Researcher: How does the starting design, a 72-residue minibinder, sit on its target, the transcriptional activator protein Anr from Bacteroidota?

Target: MNRQRLLCADCKAPCLMKEINDPEAVKIVEEKKTTLVCSKNQKIFHEDMPVNSISFIHSGIIKVYKTGINGKNHIIRFSKTGDILGHRGLNTKYYPVSASTIEDSSICLFPKDFFITFLENNSRVAFKLLLFFSKELENSEIMQFNLAQMNVREKVAETLLYLNTTFGTDKNNRLNITLSRQDLSDYAGTTKEQVSKILSEFQSENLILLDKKDIIINELNELKKIASFGVHLS

Starting binder: DDDDDDDDDDDDDDDDDRFFKRYSEYFFYVLFRLRDEKRGGGGDDIVSLEEIYSFFNNSSPEELEERAEEVR

Predicted structure:
Amino acid sequence: MNRQRLLCADCKAPCLMKEINDPEAVKIVEEKKTTLVCSKNQKIFHEDMPVNSISFIHSGIIKVYKTGINGKNHIIRFSKTGDILGHRGLNTKYYPVSASTIEDSSICLFPKDFFITFLENNSRVAFKLLLFFSKELENSEIMQFNLAQMNVREKVAETLLYLNTTFGTDKNNRLNITLSRQDLSDYAGTTKEQVSKILSEFQSENLILLDKKDIIINELNELKKIASFGVHLS
Amino acid sequence: DDDDDDDDDDDDDDDDDRFFKRYSEYFFYVLFRLRDEKRGGGGDDIVSLEEIYSFFNNSSPEELEERAEEVR
């Protein structure tokens, strides 16, 4: 079976580069695009790598993370189809974060200088990127607050809620993402052992069902109650 | 009094740092070159990360520098 060139005109991903209407701009985007395919568990870029490109996820799921001084990773976000990747490098010489695939993925890369010029000439795309950065700032502030306020049980509940909101579930309430316990712990801000313990407790309480690495959400509203217990804003 | 500890550490760090520096510096050049070769061949223009690693594993530092100068 011959692979065909992946054209933006045929792409179903909700990508910012599709916000253009000008046929000549679309043609240039197609010309400048490079499609990179990655197997599961491959590093796309790492901290301190020179920023030569800004990319968008055509398909797949990418974890974005920093590595701490003890070698433990902290996952900042899981990025999915349509999301921008490497955008923290727009104003830096080197990537401040690393990005790795958690499943087979394909990525559309654009030269950084081209992307900057594209934004300068396409204010609609630039404005949507600004709104995206504003939301990312809000999410970072919320995460900072929750890490300071939540105990481990609340952090794991919040992680499940985040995955549910971000990836949804299938018809049987199975999360549309499969993560290792290590990845779960790296996002939740706790240890793999504690994540496993809390997930077992949630299953015994009938809040979730564990099927190997898959998680089925039985009681979404109860998980919301657990996650809000650790936040006392009033 | 020529103990080896410092020499061994320096050699290991220099080799690793040199490889990552070359990979990081030439990644986009290799990616773009592989894409253009595929476009010229009439097939798809999809590059795999494994192809990029293979290119770096099969190229000497001198070859990478020489090829980068040709493109510039």

Modeller: Its second helix lays Ser24, Phe27, Phe28 and Leu31 against target Met49, Asn52, Ser53, Thr34 and Leu109, while its Arg35 and Arg39 hydrogen-bond to the target backbone around Lys33. The binder's next loop runs along a target strand, pairing backbones with Thr35 and Val37. Structures and binding effects here are all computed, and none has been tested experimentally.

Researcher: What comes of aspartate 44 to leucine with glutamate 50 to threonine?

Modeller: Predicted binding is weaker. Binder position 44, in the loop, trades target Arg3 for Gln4, while Thr50 gains hydrogen bonds to target Ser39 and Gln42. Losing a negative charge near the target's arginines may outweigh that gain.

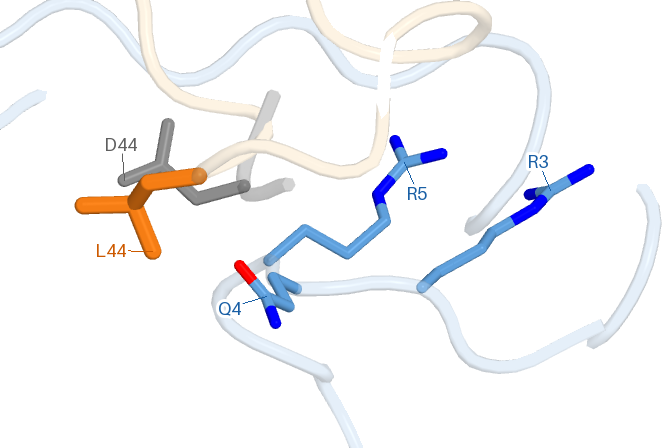
Aspartate 44 to leucine beside target Arg3, Gln4 and Arg5, with the old side chain gray, the new one orange and target residues blue. The close-ups each come from a single predicted structure, whose polar contacts are dashed; the discussion ignores those that don't recur across predictions.

Researcher: And phenylalanine 27 to tryptophan, leucine 31 to glutamine, aspartate 44 to tryptophan and isoleucine 46 to phenylalanine?

Modeller: Computed binding goes down sharply, and no reliable placement emerges. Binder Leu31 normally covers target Thr34 and Leu109, which may suit a polar glutamine poorly. The other replacements all add bulk at existing contacts.

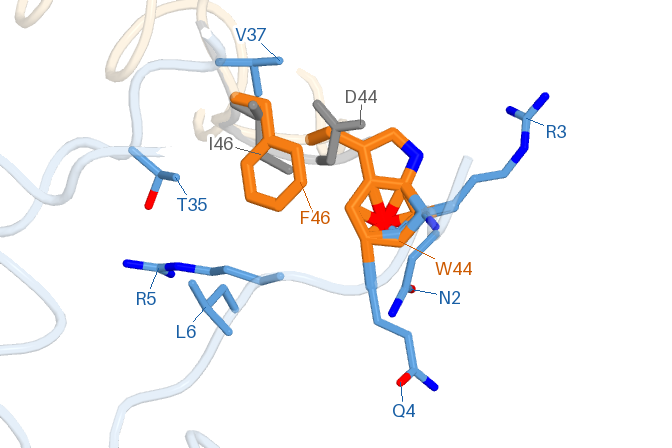
Isoleucine 46 to phenylalanine and aspartate 44 to tryptophan, near target Arg3, Leu6, Thr35 and Val37.

Researcher: What about phenylalanine 28 to leucine, leucine 49 to glutamine and glutamate 50 to tyrosine?

Modeller: This candidate is strongly disfavored by the calculation, and its position is uncertain. It removes the ring lying against target Asn52 and Ser53, and puts a polar group where binder Leu49 meets target Leu36 and Cys38. Either could cost packing.

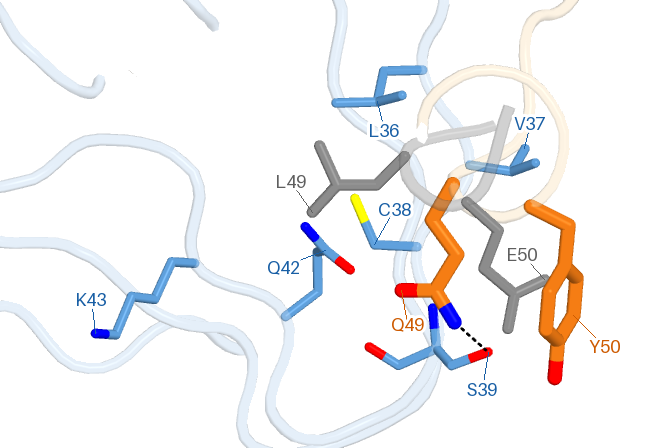
Leucine 49 to glutamine and glutamate 50 to tyrosine, near target Leu36, Cys38, Ser39 and Gln42.

Researcher: Suppose phenylalanine 28 to leucine and glutamate 50 to tyrosine come with arginine 35 to lysine and valine 47 to serine?

Modeller: The predicted effect is strongly negative, again without a dependable pose. Lysine keeps the charge of binder Arg35, but may not reproduce its hydrogen bonds to target Glu31, Lys33 and Thr34.

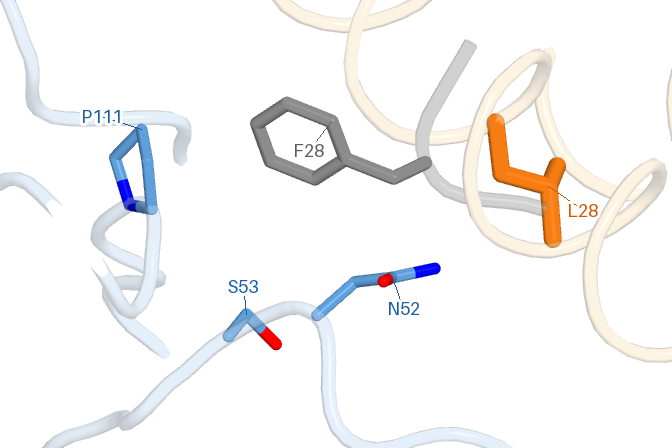
Phenylalanine 28 to leucine near target Asn52 and Ser53, with the candidate laid onto the baseline's pose.

Researcher: How about phenylalanine 28 to leucine, arginine 35 to tyrosine, arginine 39 to leucine and tyrosine 53 to asparagine?

Modeller: It is much less likely to bind, by the model, which cannot place it with confidence. Both binder arginines that reach the target backbone are gone, and leucine's side chain cannot hydrogen-bond. That is a plausible cause, though the other replacements may contribute.

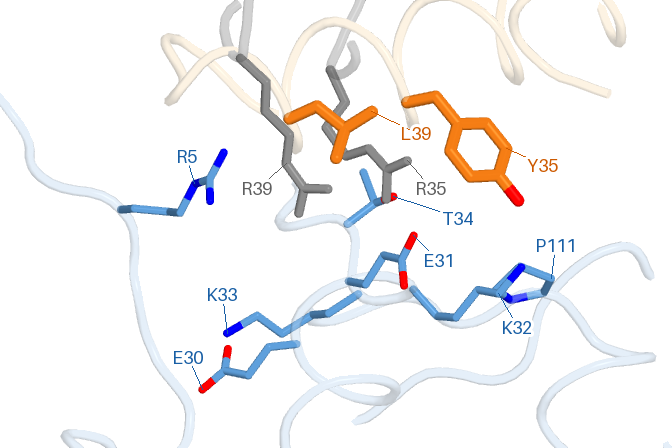
Arginine 35 to tyrosine and arginine 39 to leucine near target Glu30, Glu31, Lys33 and Thr34, with the candidate laid onto the baseline's pose.

Researcher: What of glutamate 25 to asparagine with aspartate 44 to tryptophan?

Modeller: Predicted binding is far weaker, with no settled arrangement. Binder Glu25 has no consistent target contact, so suspicion leans toward the large, uncharged ring replacing the aspartate beside target Arg3.

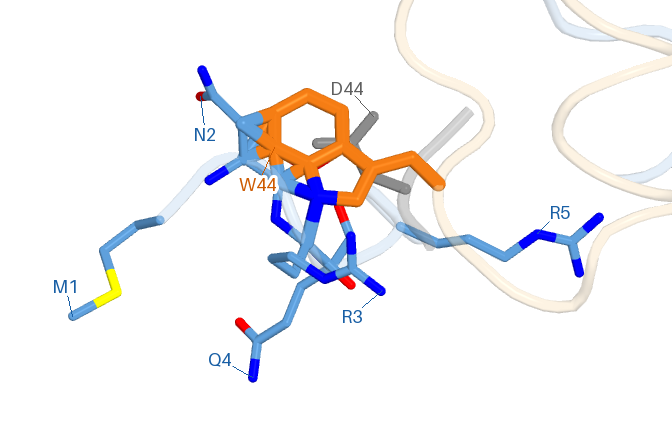
Aspartate 44 to tryptophan beside target Arg3, Gln4 and Arg5.

Researcher: And valine 47 to serine, serine 48 to glycine and leucine 49 to isoleucine?

Modeller: Computed binding drops steeply, and the docking is unresolved. This binder stretch pairs with target Thr35 and Val37 through its backbone. Serine and glycine favor an extended strand less than valine does, so the pairing may loosen.

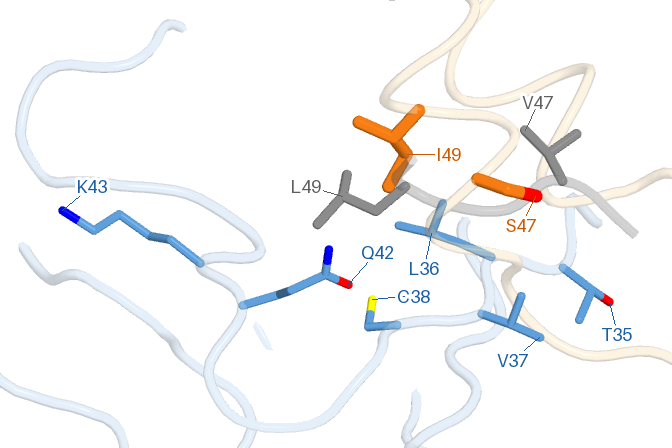
Leucine 49 to isoleucine and valine 47 to serine along target Thr35 to Cys38, with the candidate laid onto the baseline's pose.

Researcher: What happens with aspartate 45 to tyrosine, isoleucine 46 to serine and serine 48 to phenylalanine?

Modeller: The predicted effect is negative. The binder adopts a different pose, with Tyr45 pairing with target Val37 and nestling among Leu36, Cys38, Ile44 and Leu109. This apparently fails to repay the lost salt bridge to target Arg5 and the packing of binder Ile46 against target Leu6, Thr35 and Val37.

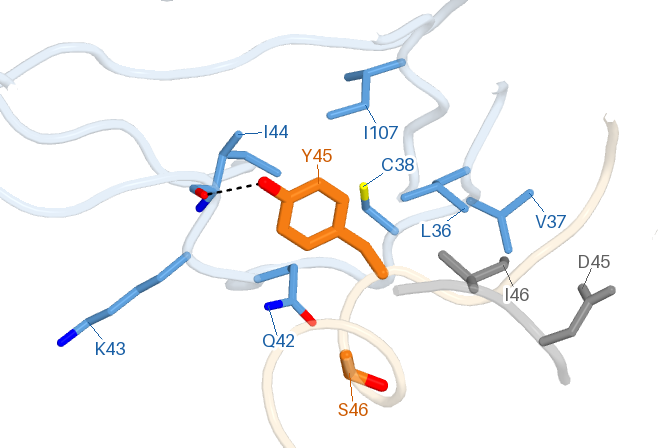
Aspartate 45 to tyrosine and isoleucine 46 to serine near target Leu36, Val37 and Gln42, with the old binder laid onto the new pose.

Researcher: What about arginine 35 to methionine with serine 48 to alanine?

Modeller: The calculation strongly disfavors it and finds no trustworthy pose. Binder Ser48 only grazes the target, so the likelier cause is methionine, which offers length but none of arginine's hydrogen-bond donors.

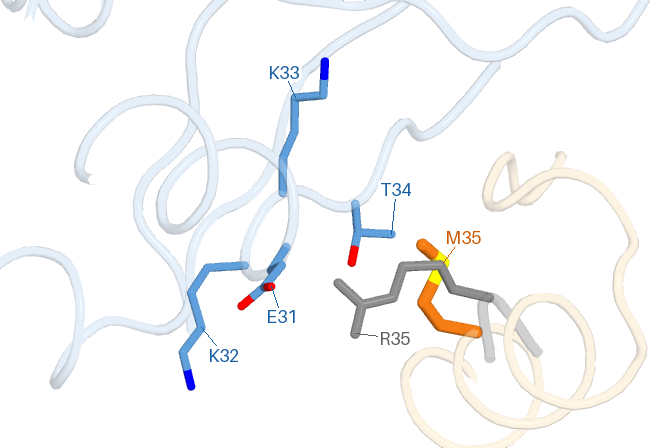
Arginine 35 to methionine near target Glu31, Lys33 and Thr34.

Researcher: And aspartate 13 to arginine, isoleucine 46 to threonine and leucine 49 to methionine?

Modeller: Computed binding goes up, and this candidate becomes the baseline. The contacts don't explain why. Binder Arg13 has no steady partner, Thr46 keeps target Thr35 and Val37 but loses Leu6, and binder Met49 keeps target Val37, Cys38 and Gln42 but loses Leu36.

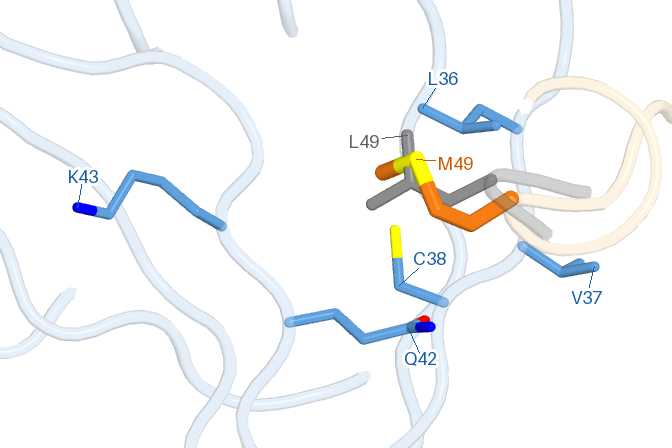
Leucine 49 to methionine near target Leu36, Val37, Cys38 and Gln42.

Researcher: From there, what do phenylalanine 20 to leucine and lysine 21 to arginine do?

Modeller: Predicted binding is stronger, so both are carried forward. Binder Leu20 meets target Lys43, His46 and Met49, as the ring did, and Arg21 rests against target His46 despite the like charge of nearby Lys43. The first helix may now seat better, since its Arg13 hydrogen-bonds to the backbone of target Lys40 and its Asp17 reaches target Lys43.

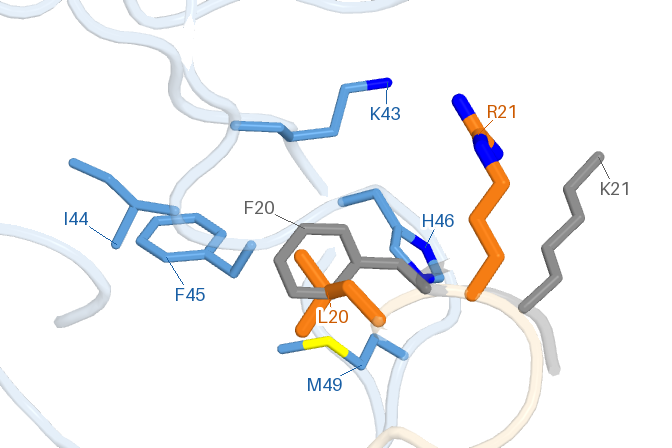
Phenylalanine 20 to leucine and lysine 21 to arginine, near target Lys43, His46 and Met49.

Researcher: What about arginine 13 to aspartate with arginine 39 to lysine?

Modeller: The predicted effect is negative, and large. Binder Asp13 loses the bond to target Lys40 and only brushes Asn41. Binder Lys39 holds the backbone of target Glu31 but lets go of Lys33. Arginine's reach and multiple donors probably matter at one or both sites.

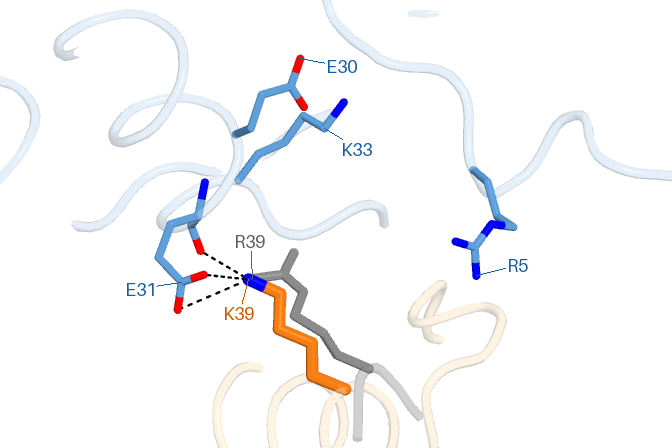
Arginine 39 to lysine near target Arg5, Glu31 and Lys33.

Researcher: And arginine 13 to lysine, glutamate 25 to aspartate, leucine 31 to methionine and arginine 35 to serine?

Modeller: Computed binding goes down a long way. Binder Met31 keeps leucine's partners, and Asp25 adds a hydrogen bond to target Asn52. But binder Lys13 loses packing against target Asn41 and Gln42, Ser35 misses the backbone of target Lys33, and the loop sheds contacts with target Arg3 and Val37. Those losses seem to dominate.

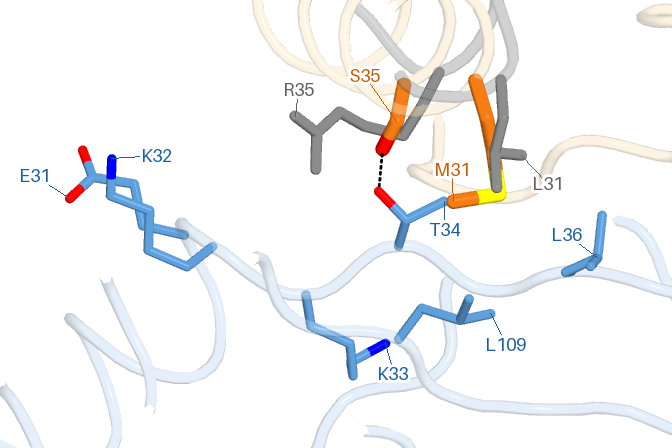
Leucine 31 to methionine and arginine 35 to serine, near target Lys33, Thr34, Leu36 and Leu109.

Researcher: How does a candidate fare with arginine 13 to phenylalanine, aspartate 17 to glutamate, leucine 20 to valine and arginine 35 to histidine?

Modeller: By the model, it is far less likely to bind. The pose shifts, and binder positions 13 and 17 disengage, giving up the salt bridge to target Lys43. The shorter Val20 retains only target His46, while His35 touches target Thr34 without hydrogen bonds. Much of the first helix's hold appears lost.

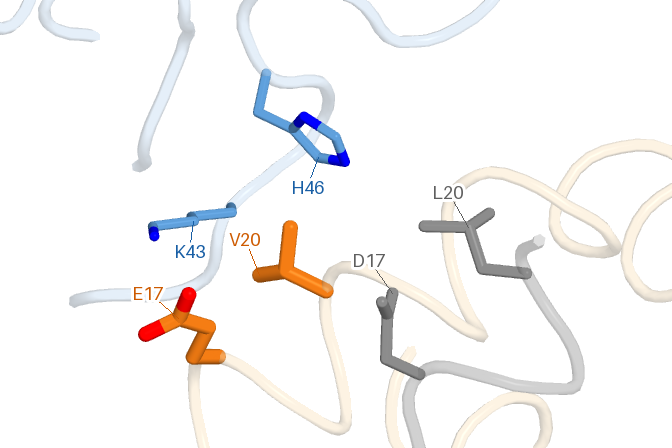
Leucine 20 to valine and aspartate 17 to glutamate near target Lys43 and His46, with the old binder laid onto the new pose.

Researcher: What of serine 24 to proline, phenylalanine 28 to tyrosine, arginine 33 to leucine and glutamate 50 to aspartate?

Modeller: This set is favored by the calculation and becomes the baseline. Binder Pro24 extends its packing from target Met49 to Pro50. Tyr28 keeps the ring's contacts and adds a hydrogen bond to the backbone of target Ile44, presumably through its hydroxyl. Binder Leu33 has no steady contact, and Asp50 bonds to target Gln42 but no longer Ser39. Positions 24 and 28 offer plausible gains, though neither is isolated.

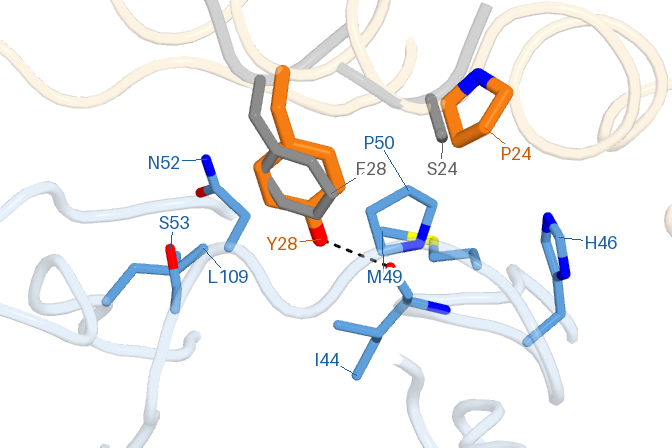
Phenylalanine 28 to tyrosine and serine 24 to proline, near target Ile44, Met49, Pro50 and Asn52.

Researcher: And aspartate 16 to histidine with serine 48 to threonine?

Modeller: Predicted binding is essentially unchanged, so the baseline stays. Binder His16 merely skims target Gln42, and Thr48 is as marginal against target Leu36 and Val37 as serine was.

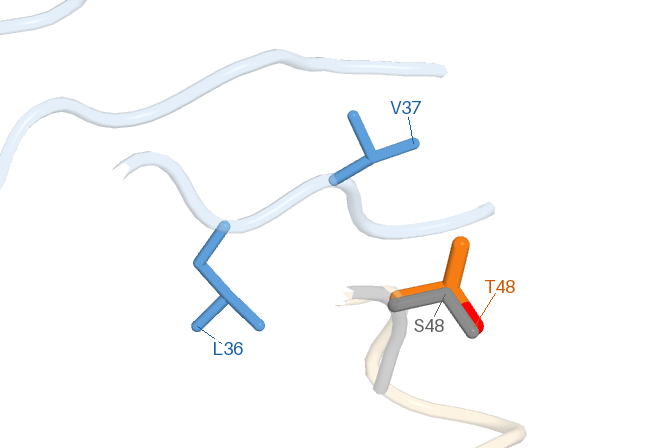
Serine 48 to threonine near target Leu36 and Val37.

Researcher: What about proline 24 to serine with glutamate 25 to lysine?

Modeller: Computed binding falls sharply. Both binder positions largely let go of target Pro50, and binder Tyr28 loses its bond to target Ile44 and its contact with Leu109. This suggests that positions 24 and 25 help seat the tyrosine.

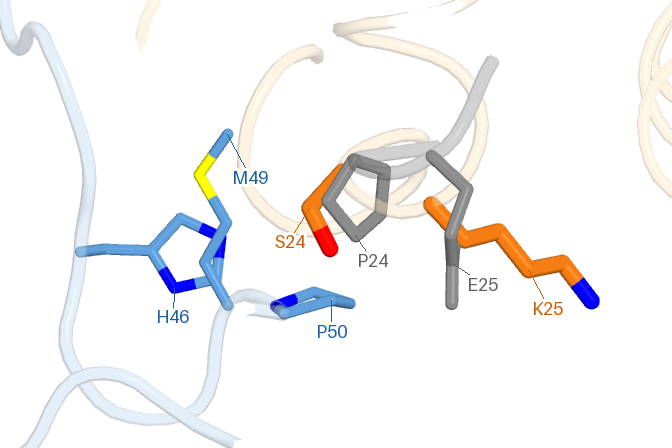
Proline 24 to serine and glutamate 25 to lysine, near target His46, Met49 and Pro50.

Researcher: Which design comes out best overall?

Modeller: The current baseline, carrying Arg13, Leu20, Arg21, Pro24, Tyr28, Leu33, Thr46, Met49 and Asp50. Its predicted binding is far stronger than the start's, with a confidently modelled interface.

Final binder: DDDDDDDDDDDDRDDDDRFLRRYPEYFYYVLFLLRDEKRGGGGDDTVSMDEIYSFFNNSSPEELEERAEEVR

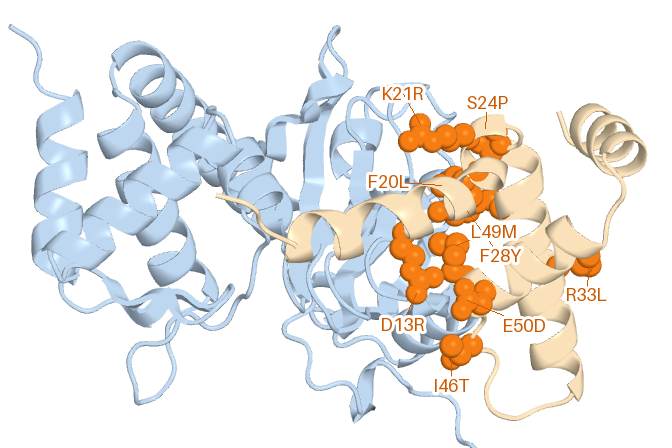
The whole final complex, with the target pale blue, the binder pale orange and side chains that differ from the start as orange spheres.

Researcher: So what does this target want from a binder?

Modeller: The predictions favor compact nonpolar side chains at binder positions 20 and 24, around target His46, Met49 and Pro50. They favor tyrosine at 28, which both packs and reaches the target backbone, and leucine at 31 over target Thr34 and Leu36. Binder residues 46 to 49 should keep their pairing with the target strand, with valine at 47 and a nonpolar residue such as methionine at 49.

Around that core, the predictions favor arginines at binder positions 13, 35 and 39, bonding to the target backbone at Lys40, Lys33 and Glu31. Binder aspartates suit the basic patches: 44 and 45 by target Arg3 and Arg5, and 6 and 9 by target Lys192, Lys40 and Lys213. Avoid bulky nonpolar groups at 44, a floppier pairing loop, and swapping out those arginines, even for lysine. Since replacements always come in groups here, each preference remains an inference.